# Reshaping a minibinder against an Hpt domain

The starting design is an 87-residue minibinder with four helices, and it has no well-defined position on its target, an Hpt domain-containing protein from an Alphaproteobacteria bacterium.

Target sequence: MTDSANTEVEHLQADQINSLISAAGVDGTREIMDTFWRSTTDLLAALASQIAEKSLPTAAGTAHAIKGSAANVGAVSLAQTASDIEVACKSGATEDAKNLLGPADENFKAVRKCFDELLAKA

Starting binder: NDLDLSEKFRKRLKKILSKQPDFTDEQKEQLIKLLRKFFKIDFDKIDSLADDDDDDEKAEDFLEGLEQNPEFTDKLIKAFLKRIQNQ

Predicted starting complex, target first:
């Protein structure tokens, strides 16, 4: 908790979202991101279950999928945390992976908030 | 081939898009161009980066994101096609 006050974490690359708006329009960008929110919600839930069950190779694949889609939409804080979870799962570090689930969920919520604010100004 | 990196990317995207039988070949080519442009895969340095493994890794991560998330990929592609058709 105390460490969060000392670090500004970039959550969402505005340039990436603005490029989507330029290509797909505001409505099209909302459709793309609604799919991202739903898919990522499901993947994060599956990831938590897989880590709890110690199904680490499966969890690594799930984290990899989150990393890829987050990178595609510029959700950089979530992509980094998903990458860290993937690495922890591949190395057998179950507790490290488990401890990163909270930060991943927080980053996902922050990304979504940044997107809502960005589109409110569009 | 002057477009080696770009051609590898295009072939991979075509492979991904082949799992989407609703699209014509022309639509797939238009989508490949848009996806490269708007996801800022750094292919504007193709002449200078033909041997750069770092750019290959970024393109691979992007393509894996599309391959690992088929519902998201389908929605992304359809949204871009809808906008092109309305232009």
């Amino acid at each position: 908790m105390t460490d969060s006050a000392n670090t500004e974490v970039e959550h969402l690359q505005a340039d990436q979202i603005n490029s989507l708006i330029s290509a797909a329009g505001v409505d099209g960008t909302r459709e793309i991101m609604d799919t991202f929110w739903r898919s990522t919600t499901d993947l994060l839930a599956a990831l938590a279950s897989q880590i709890a069950e110690k199904s680490l190779p499966t969890a690594a694949g799930t984290a990899h999928a989150i990393k890829g889609s987050a990178a595609n939409v510029g959700a950089v804080s979530l992509a980094q945390t998903a990458s860290d979870i993937e690495v922890a799962c591949k190395s057998g570090a179950t507790e490290d992976a488990k401890n990163l689930l909270g930060p991943a969920d927080e980053n996902f919520k922050a990304v979504r908030k940044c997107f809502d604010e960005l589109l409110a100004k569009a | 081939n002057d477009l080696d990196l770009s051609e590898k990317f295009r072939k991979r995207l075509k492979k991904i898009l082949s799992k989407q039988p609703d699209f014509t070949d022309e639509q797939k080519e238009q989508l490949i161009k848009l996806l490269r442009k708007f996801f800022k895969i750094d292919f504007d340095k193709i002449d200078s980066l033909a041997d750069d493994d770092d750019d290959d890794e970024k393109a691979e991560d992007f393509l894996e994101g599309l391959e690992q998330n088929p519902e998201f990929t389908d929605k992304l592609i359809k949204a871009f096609l809808k906008r092109i058709q309305n232009q």

Every structure and outcome here comes from computer prediction, not from measurement. Each mutant is built on the running best and compared with it, and all swaps are in the binder.

## Binder helices 3 and 4 and their surroundings

We begin with Gly65Ala in helix 3, plus Glu71Asp and Leu76Ala in helix 4. With the starting design unplaced, none of these residues has a known partner. The mutant is a poorer predicted binder and is dropped. It too lacks a reliable pose, so contacts offer no explanation.

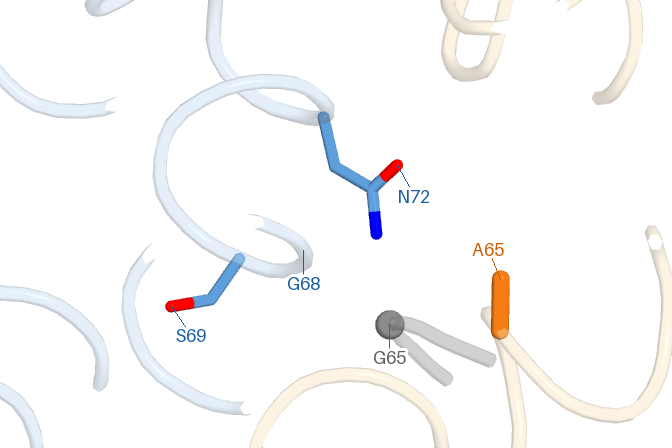
Gly65Ala near target Gly68, Ser69 and Asn72, with the old side chain gray, the new one orange and target residues blue. These views use one predicted model apiece and draw its polar contacts as dashes; the discussion ignores those that don't recur across predictions.

Glu64Leu in helix 3 and Lys75Glu in helix 4 each replace a charged residue. Expected affinity is about the same, the pose stays unresolved, and neither swap is kept.

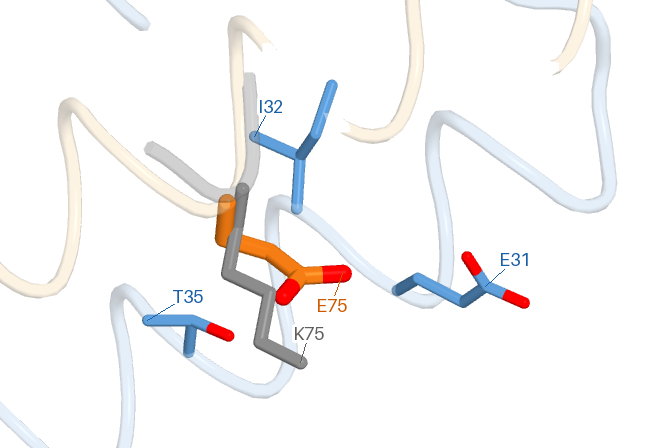
Lys75Glu with target Glu31, Ile32 and Thr35.

Asp61Tyr puts an aromatic ring in place of a short acid on helix 3. This makes little difference to predicted binding and does not settle the pose, so Asp61 stays.

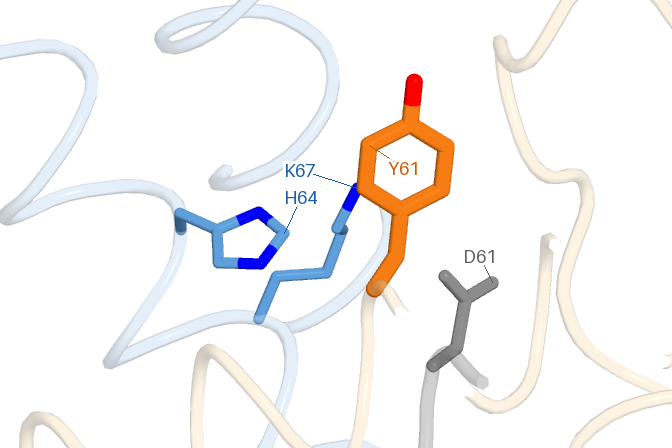
Asp61Tyr with target His64 and Lys67.

The next mutant combines Lys40Ser in helix 2, Gln68His in helix 3, and Phe72Thr and Arg83Phe in helix 4. The set is expected to reduce affinity and is discarded. With no trustworthy interface, we cannot tell which swap is responsible.

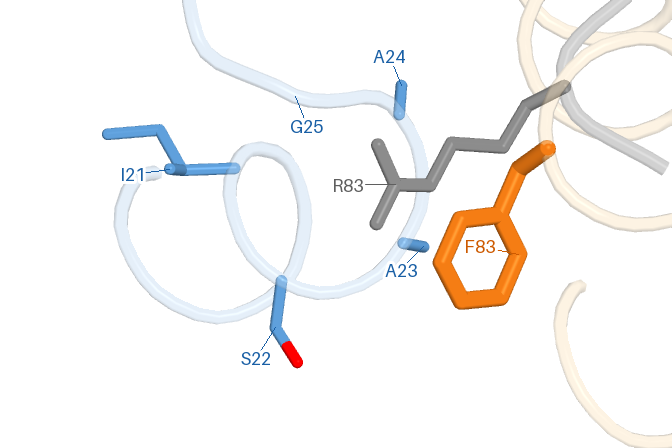
Arg83Phe beside target residues Ile21 to Gly25.

Asp61Glu, Asn69Gln and Glu71Asp change only side-chain length, in helix 3, the following loop and helix 4. The result is a poorer predicted binder, again without a dependable pose to explain it. The starting design remains the running best.

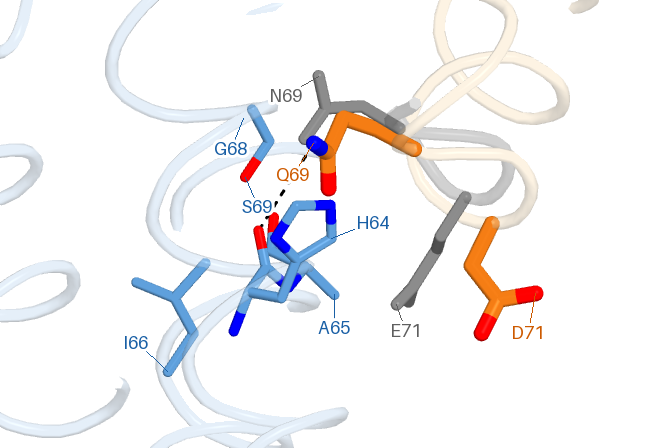
Asn69Gln and Glu71Asp near target His64, Ala65, Gly68 and Ser69, with the old binder superposed on the new pose.

## The surface around target Gln16 and Asn72

Phe39Trp and Asp42Glu enlarge two helix 2 residues that so far have no assignable contacts. This mutant is a better predicted binder and becomes the running best. It also has a defined pose, with Trp39 grazing target Asn72 and Glu42 resting against target Gln16. Extra reach may help seat the helix, though the two effects cannot be separated.

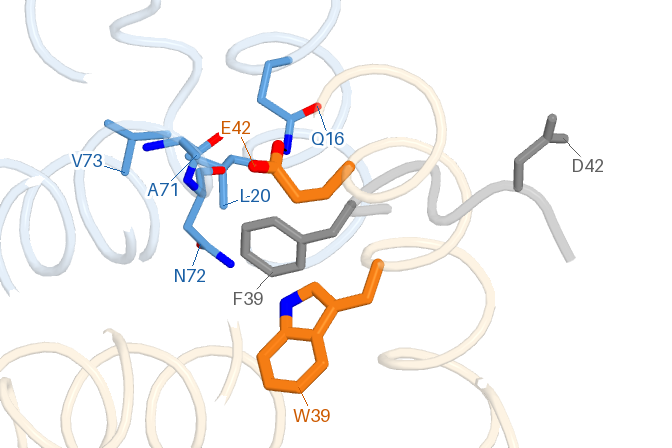
Phe39Trp and Asp42Glu with target Gln16, Leu20 and Asn72.

Now come Phe38Ser, Lys45Gly, Leu66Lys and Asn69Tyr. On helix 2, Phe38 lies against target Gln16, Ser19, Leu20 and Asn72, while Lys45 brushes target Gln13 and Asp15. Leu66 meets target Asn72, and Asn69 hydrogen-bonds to target Ser39. The swaps are expected to reduce affinity sharply and are rejected. The pose is lost, plausibly in part because serine cannot cover the surface that the ring did.

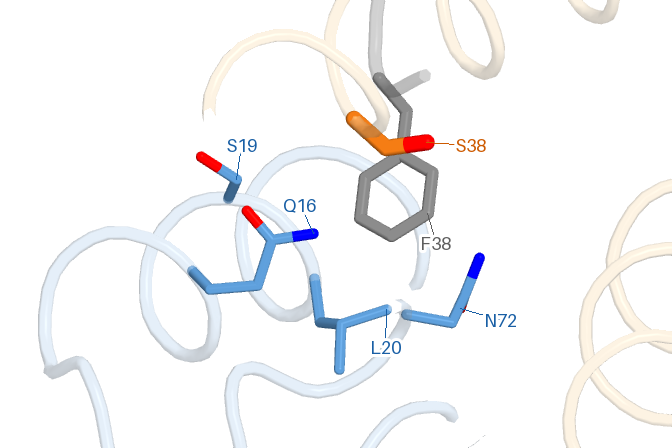
Phe38Ser with target Gln16, Ser19, Leu20 and Asn72, the mutant superposed on the earlier design's pose.

Asp51Arg and Glu64Lys reverse two charges. Asp51 sits in a loop with no lasting target contact, and Glu64 only skims target His64. Predicted affinity hardly moves, so neither is retained. Arg51 finds no steady partner and Lys64 remains marginal, suggesting that charge matters little here. Elsewhere, the gains include a salt bridge from Lys75 to target Glu31, while Phe62 leaves target Asn72.

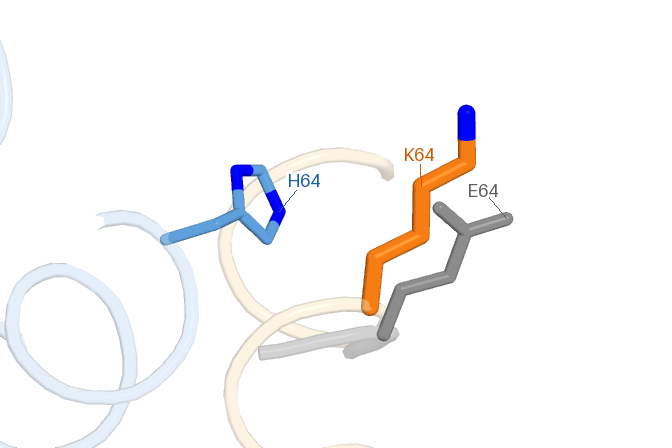
Glu64Lys with target His64.

Leu34Phe changes a helix 2 residue touching target Ala23, and Phe72Glu replaces a ring nestled among target Ile32, Phe36, Ser69, Asn72 and Val73. The mutant is a far poorer predicted binder and is set aside. It can no longer be placed reliably. Burying a carboxylate in that largely nonpolar site is the likeliest cost, although Phe34 may contribute.

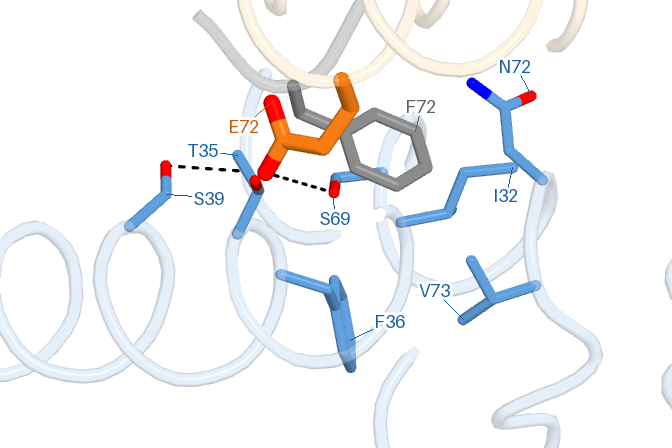
Phe72Glu with target Ile32, Phe36, Ser69, Asn72 and Val73.

Phe38Trp enlarges the ring over target Gln16, Ser19, Leu20 and Asn72, while Phe62Leu trims a helix 3 side chain lying on target Ala71 and Asn72. Together they are expected to enhance affinity, and both go forward. The packing partners are preserved, Trp38 adds a hydrogen bond to the backbone of target Gln16, and the Leu62 backbone bonds to target Asn72. Either bond could account for the gain.

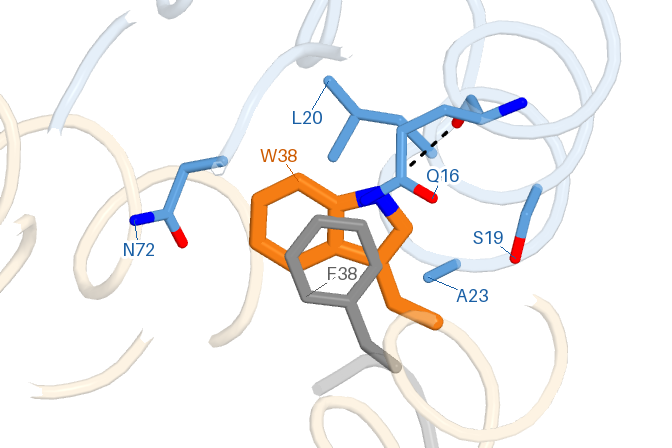
Phe38Trp with target Gln16, Ser19, Leu20 and Asn72.

## The flanks at target Asp15, Glu31 and His64

Trp38Phe reverses the swap beside target Gln16, accompanied on helix 4 by Leu76Met, Lys82Arg and Arg83His. Leu76 contacts target Ile32, Lys82 just reaches target Glu31, and Arg83 leans on target Ala23. This gives a better predicted binder and a new running best. Met76 extends to target Asn72, Arg82 forms a salt bridge with target Glu31, and His83 adds target Ala24. Helix 3 also engages target His64 differently. These gains may outweigh position 38 losing its hydrogen bond and its contact with target Asn72; evidently tryptophan is not required.

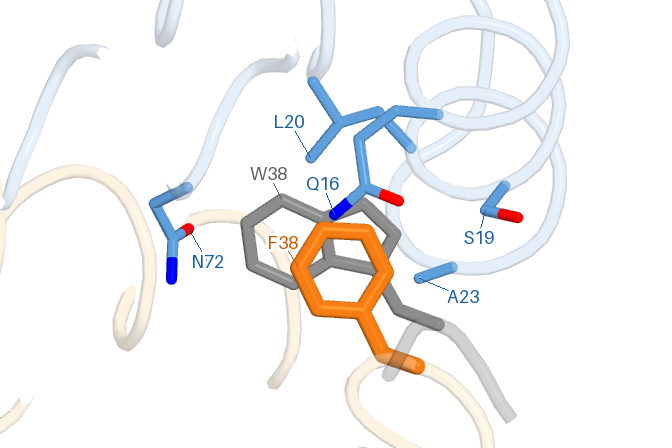
Trp38Phe with target Gln16, Ser19, Leu20 and Asn72.

Next are Ile41Pro in helix 2, and Glu60Asp and Glu64Asp in helix 3. Of the old residues, only Glu64 has a steady partner, target His64. The combination is expected to enhance affinity and is adopted. Pro41 fits against target Asp15 and Ser19, Asp64 hydrogen-bonds to target His64, and Asp60 makes no lasting contact. Proline often disrupts helices, but here it may reshape helix 2 usefully, as the Phe38 backbone now bonds to target Gln16.

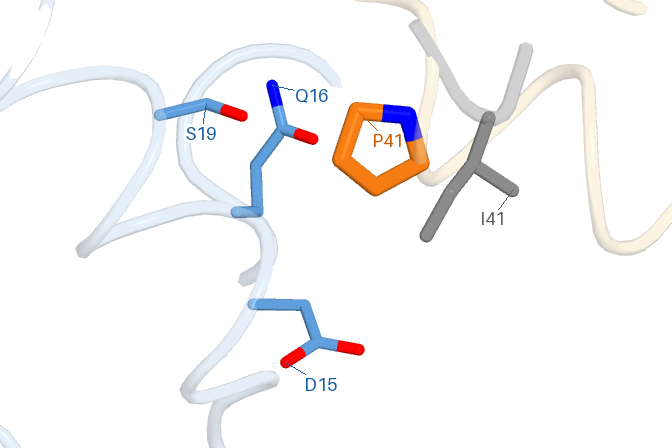
Ile41Pro with target Asp15, Gln16 and Ser19, the old binder superposed on the new pose.

Glu42Ile, Leu62Arg, Glu71Asn and Ala79Arg span the interface. Glu42 touches target Gln16, and Leu62 target Ala71 and Asn72. Glu71 rests on target Thr35 and pairs with target Arg38, while Ala79 sits against target Gly28 and Ile32. A much poorer predicted binder results, and it is not kept. Ile42 shifts to target Asn72, Arg62 loses that residue, and Asn71 gives up the salt bridge. Arg79 gains one with target Glu31, but apparently this cannot compensate, and its bulk may suit the site badly.

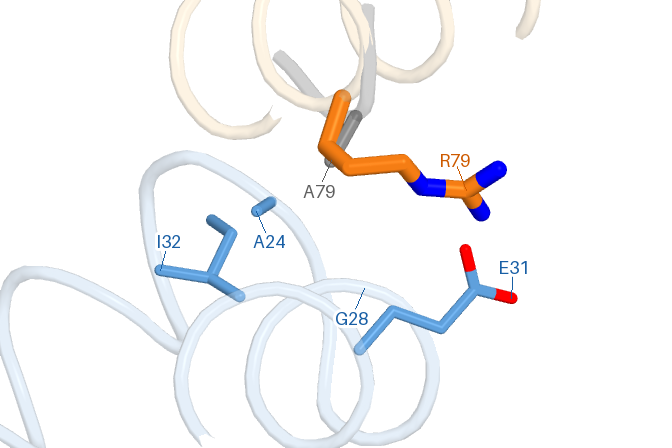
Ala79Arg with target Ala24, Gly28, Glu31 and Ile32.

## The rim and the patch around target Leu20

Lys58Phe, on its own, replaces a helix 3 residue in glancing contact with target Ala71. It yields a better predicted binder and joins the running best. Phe58 makes the same faint contact, so the contacts do not explain the improvement.

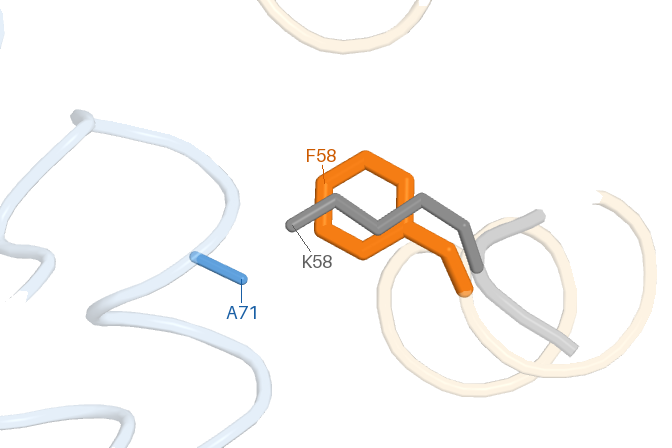
Lys58Phe with target Ala71.

Asp4Glu in the N-terminal loop, Lys14Val in helix 1, Lys33Glu in helix 2 and Ile77Leu in helix 4 all alter residues without steady target partners. They are expected to enhance affinity, and all are carried forward. The new residues have no such partners either, so the effect is presumably indirect. The Lys37 backbone now bonds to target Ser19 and Asp61 meets target Lys67, while Leu34, Ala79 and His83 give up some contact.

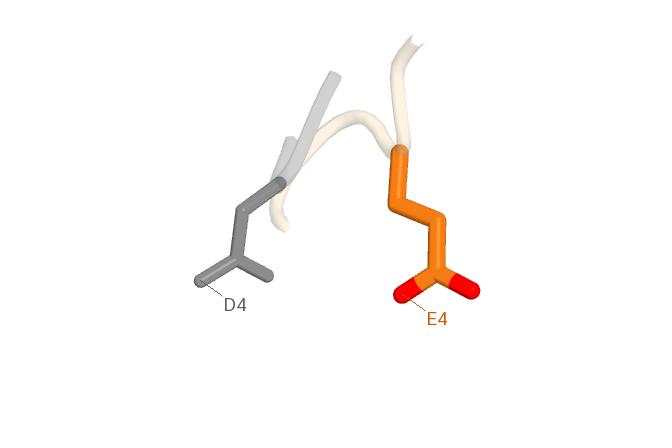
Asp4Glu, with no target residue near enough to be drawn.

Phe38His and Phe80Val change rings that both contact target Leu20. Phe38 also covers target Gln16 and Ser19, and Phe80, on helix 4, covers target Ala23, Ala24 and Ile32. The pair is expected to reduce affinity greatly and is dropped. His38 keeps only target Ser19, Val80 only target Ala23, and Pro41 lifts away. A more polar ring and a shorter side chain probably leave the patch poorly covered, though their shares are unknown.

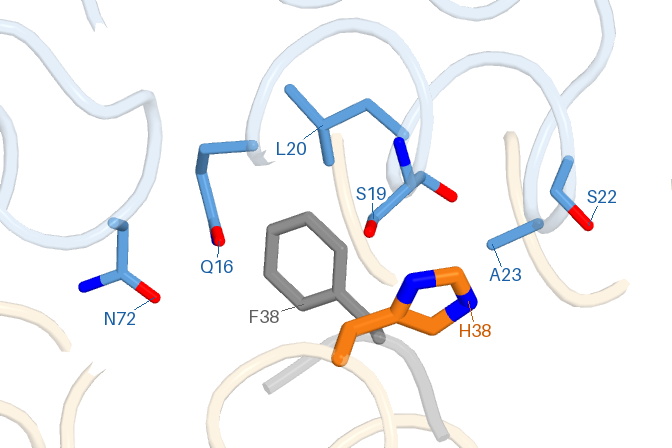
Phe38His with target Gln16, Ser19, Leu20 and Ala23.

## What this target asks of a binder

The overall best is the mutant that added Asp4Glu, Lys14Val, Lys33Glu and Ile77Leu. It is a far better predicted binder than the start, with a confidently modelled interface.

Final binder: NDLELSEKFRKRLVKILSKQPDFTDEQKEQLIELLRKFWKPEFDKIDSLADDDDDDEFADDLLDGLEQNPEFTDKMLKAFLRHIQNQ

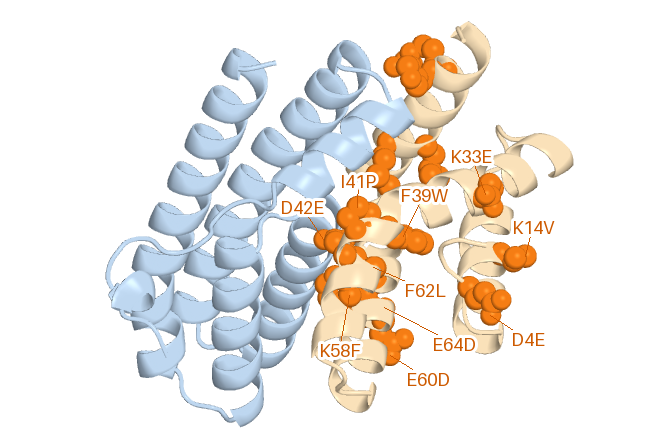
The final complex, target pale blue and binder pale orange, with side chains that differ from the start as orange spheres.

The predictions favor large hydrophobic rings at binder positions 38, 72 and 80: Phe or Trp at 38 over target Gln16, Ser19 and Leu20, Phe72 among target Ile32, Phe36 and Val73, and Phe80 bridging target Leu20 and Ile32. Around them, Pro41, Leu62, Met76 and Ala79 supply nonpolar packing, while Trp39 hydrogen-bonds to target Asn72.

At the edges, the favored design uses complementary polar groups: Lys45 for target Glu10, Asp61 for target Lys67, Asp64 for target His64, Glu71 for target Arg38, and Arg82 for target Glu31.

The predictions argue against shrinking the central rings or making them polar, and against trading established contacts for a new salt bridge. Because most swaps came in groups, these preferences are inferences about individual positions.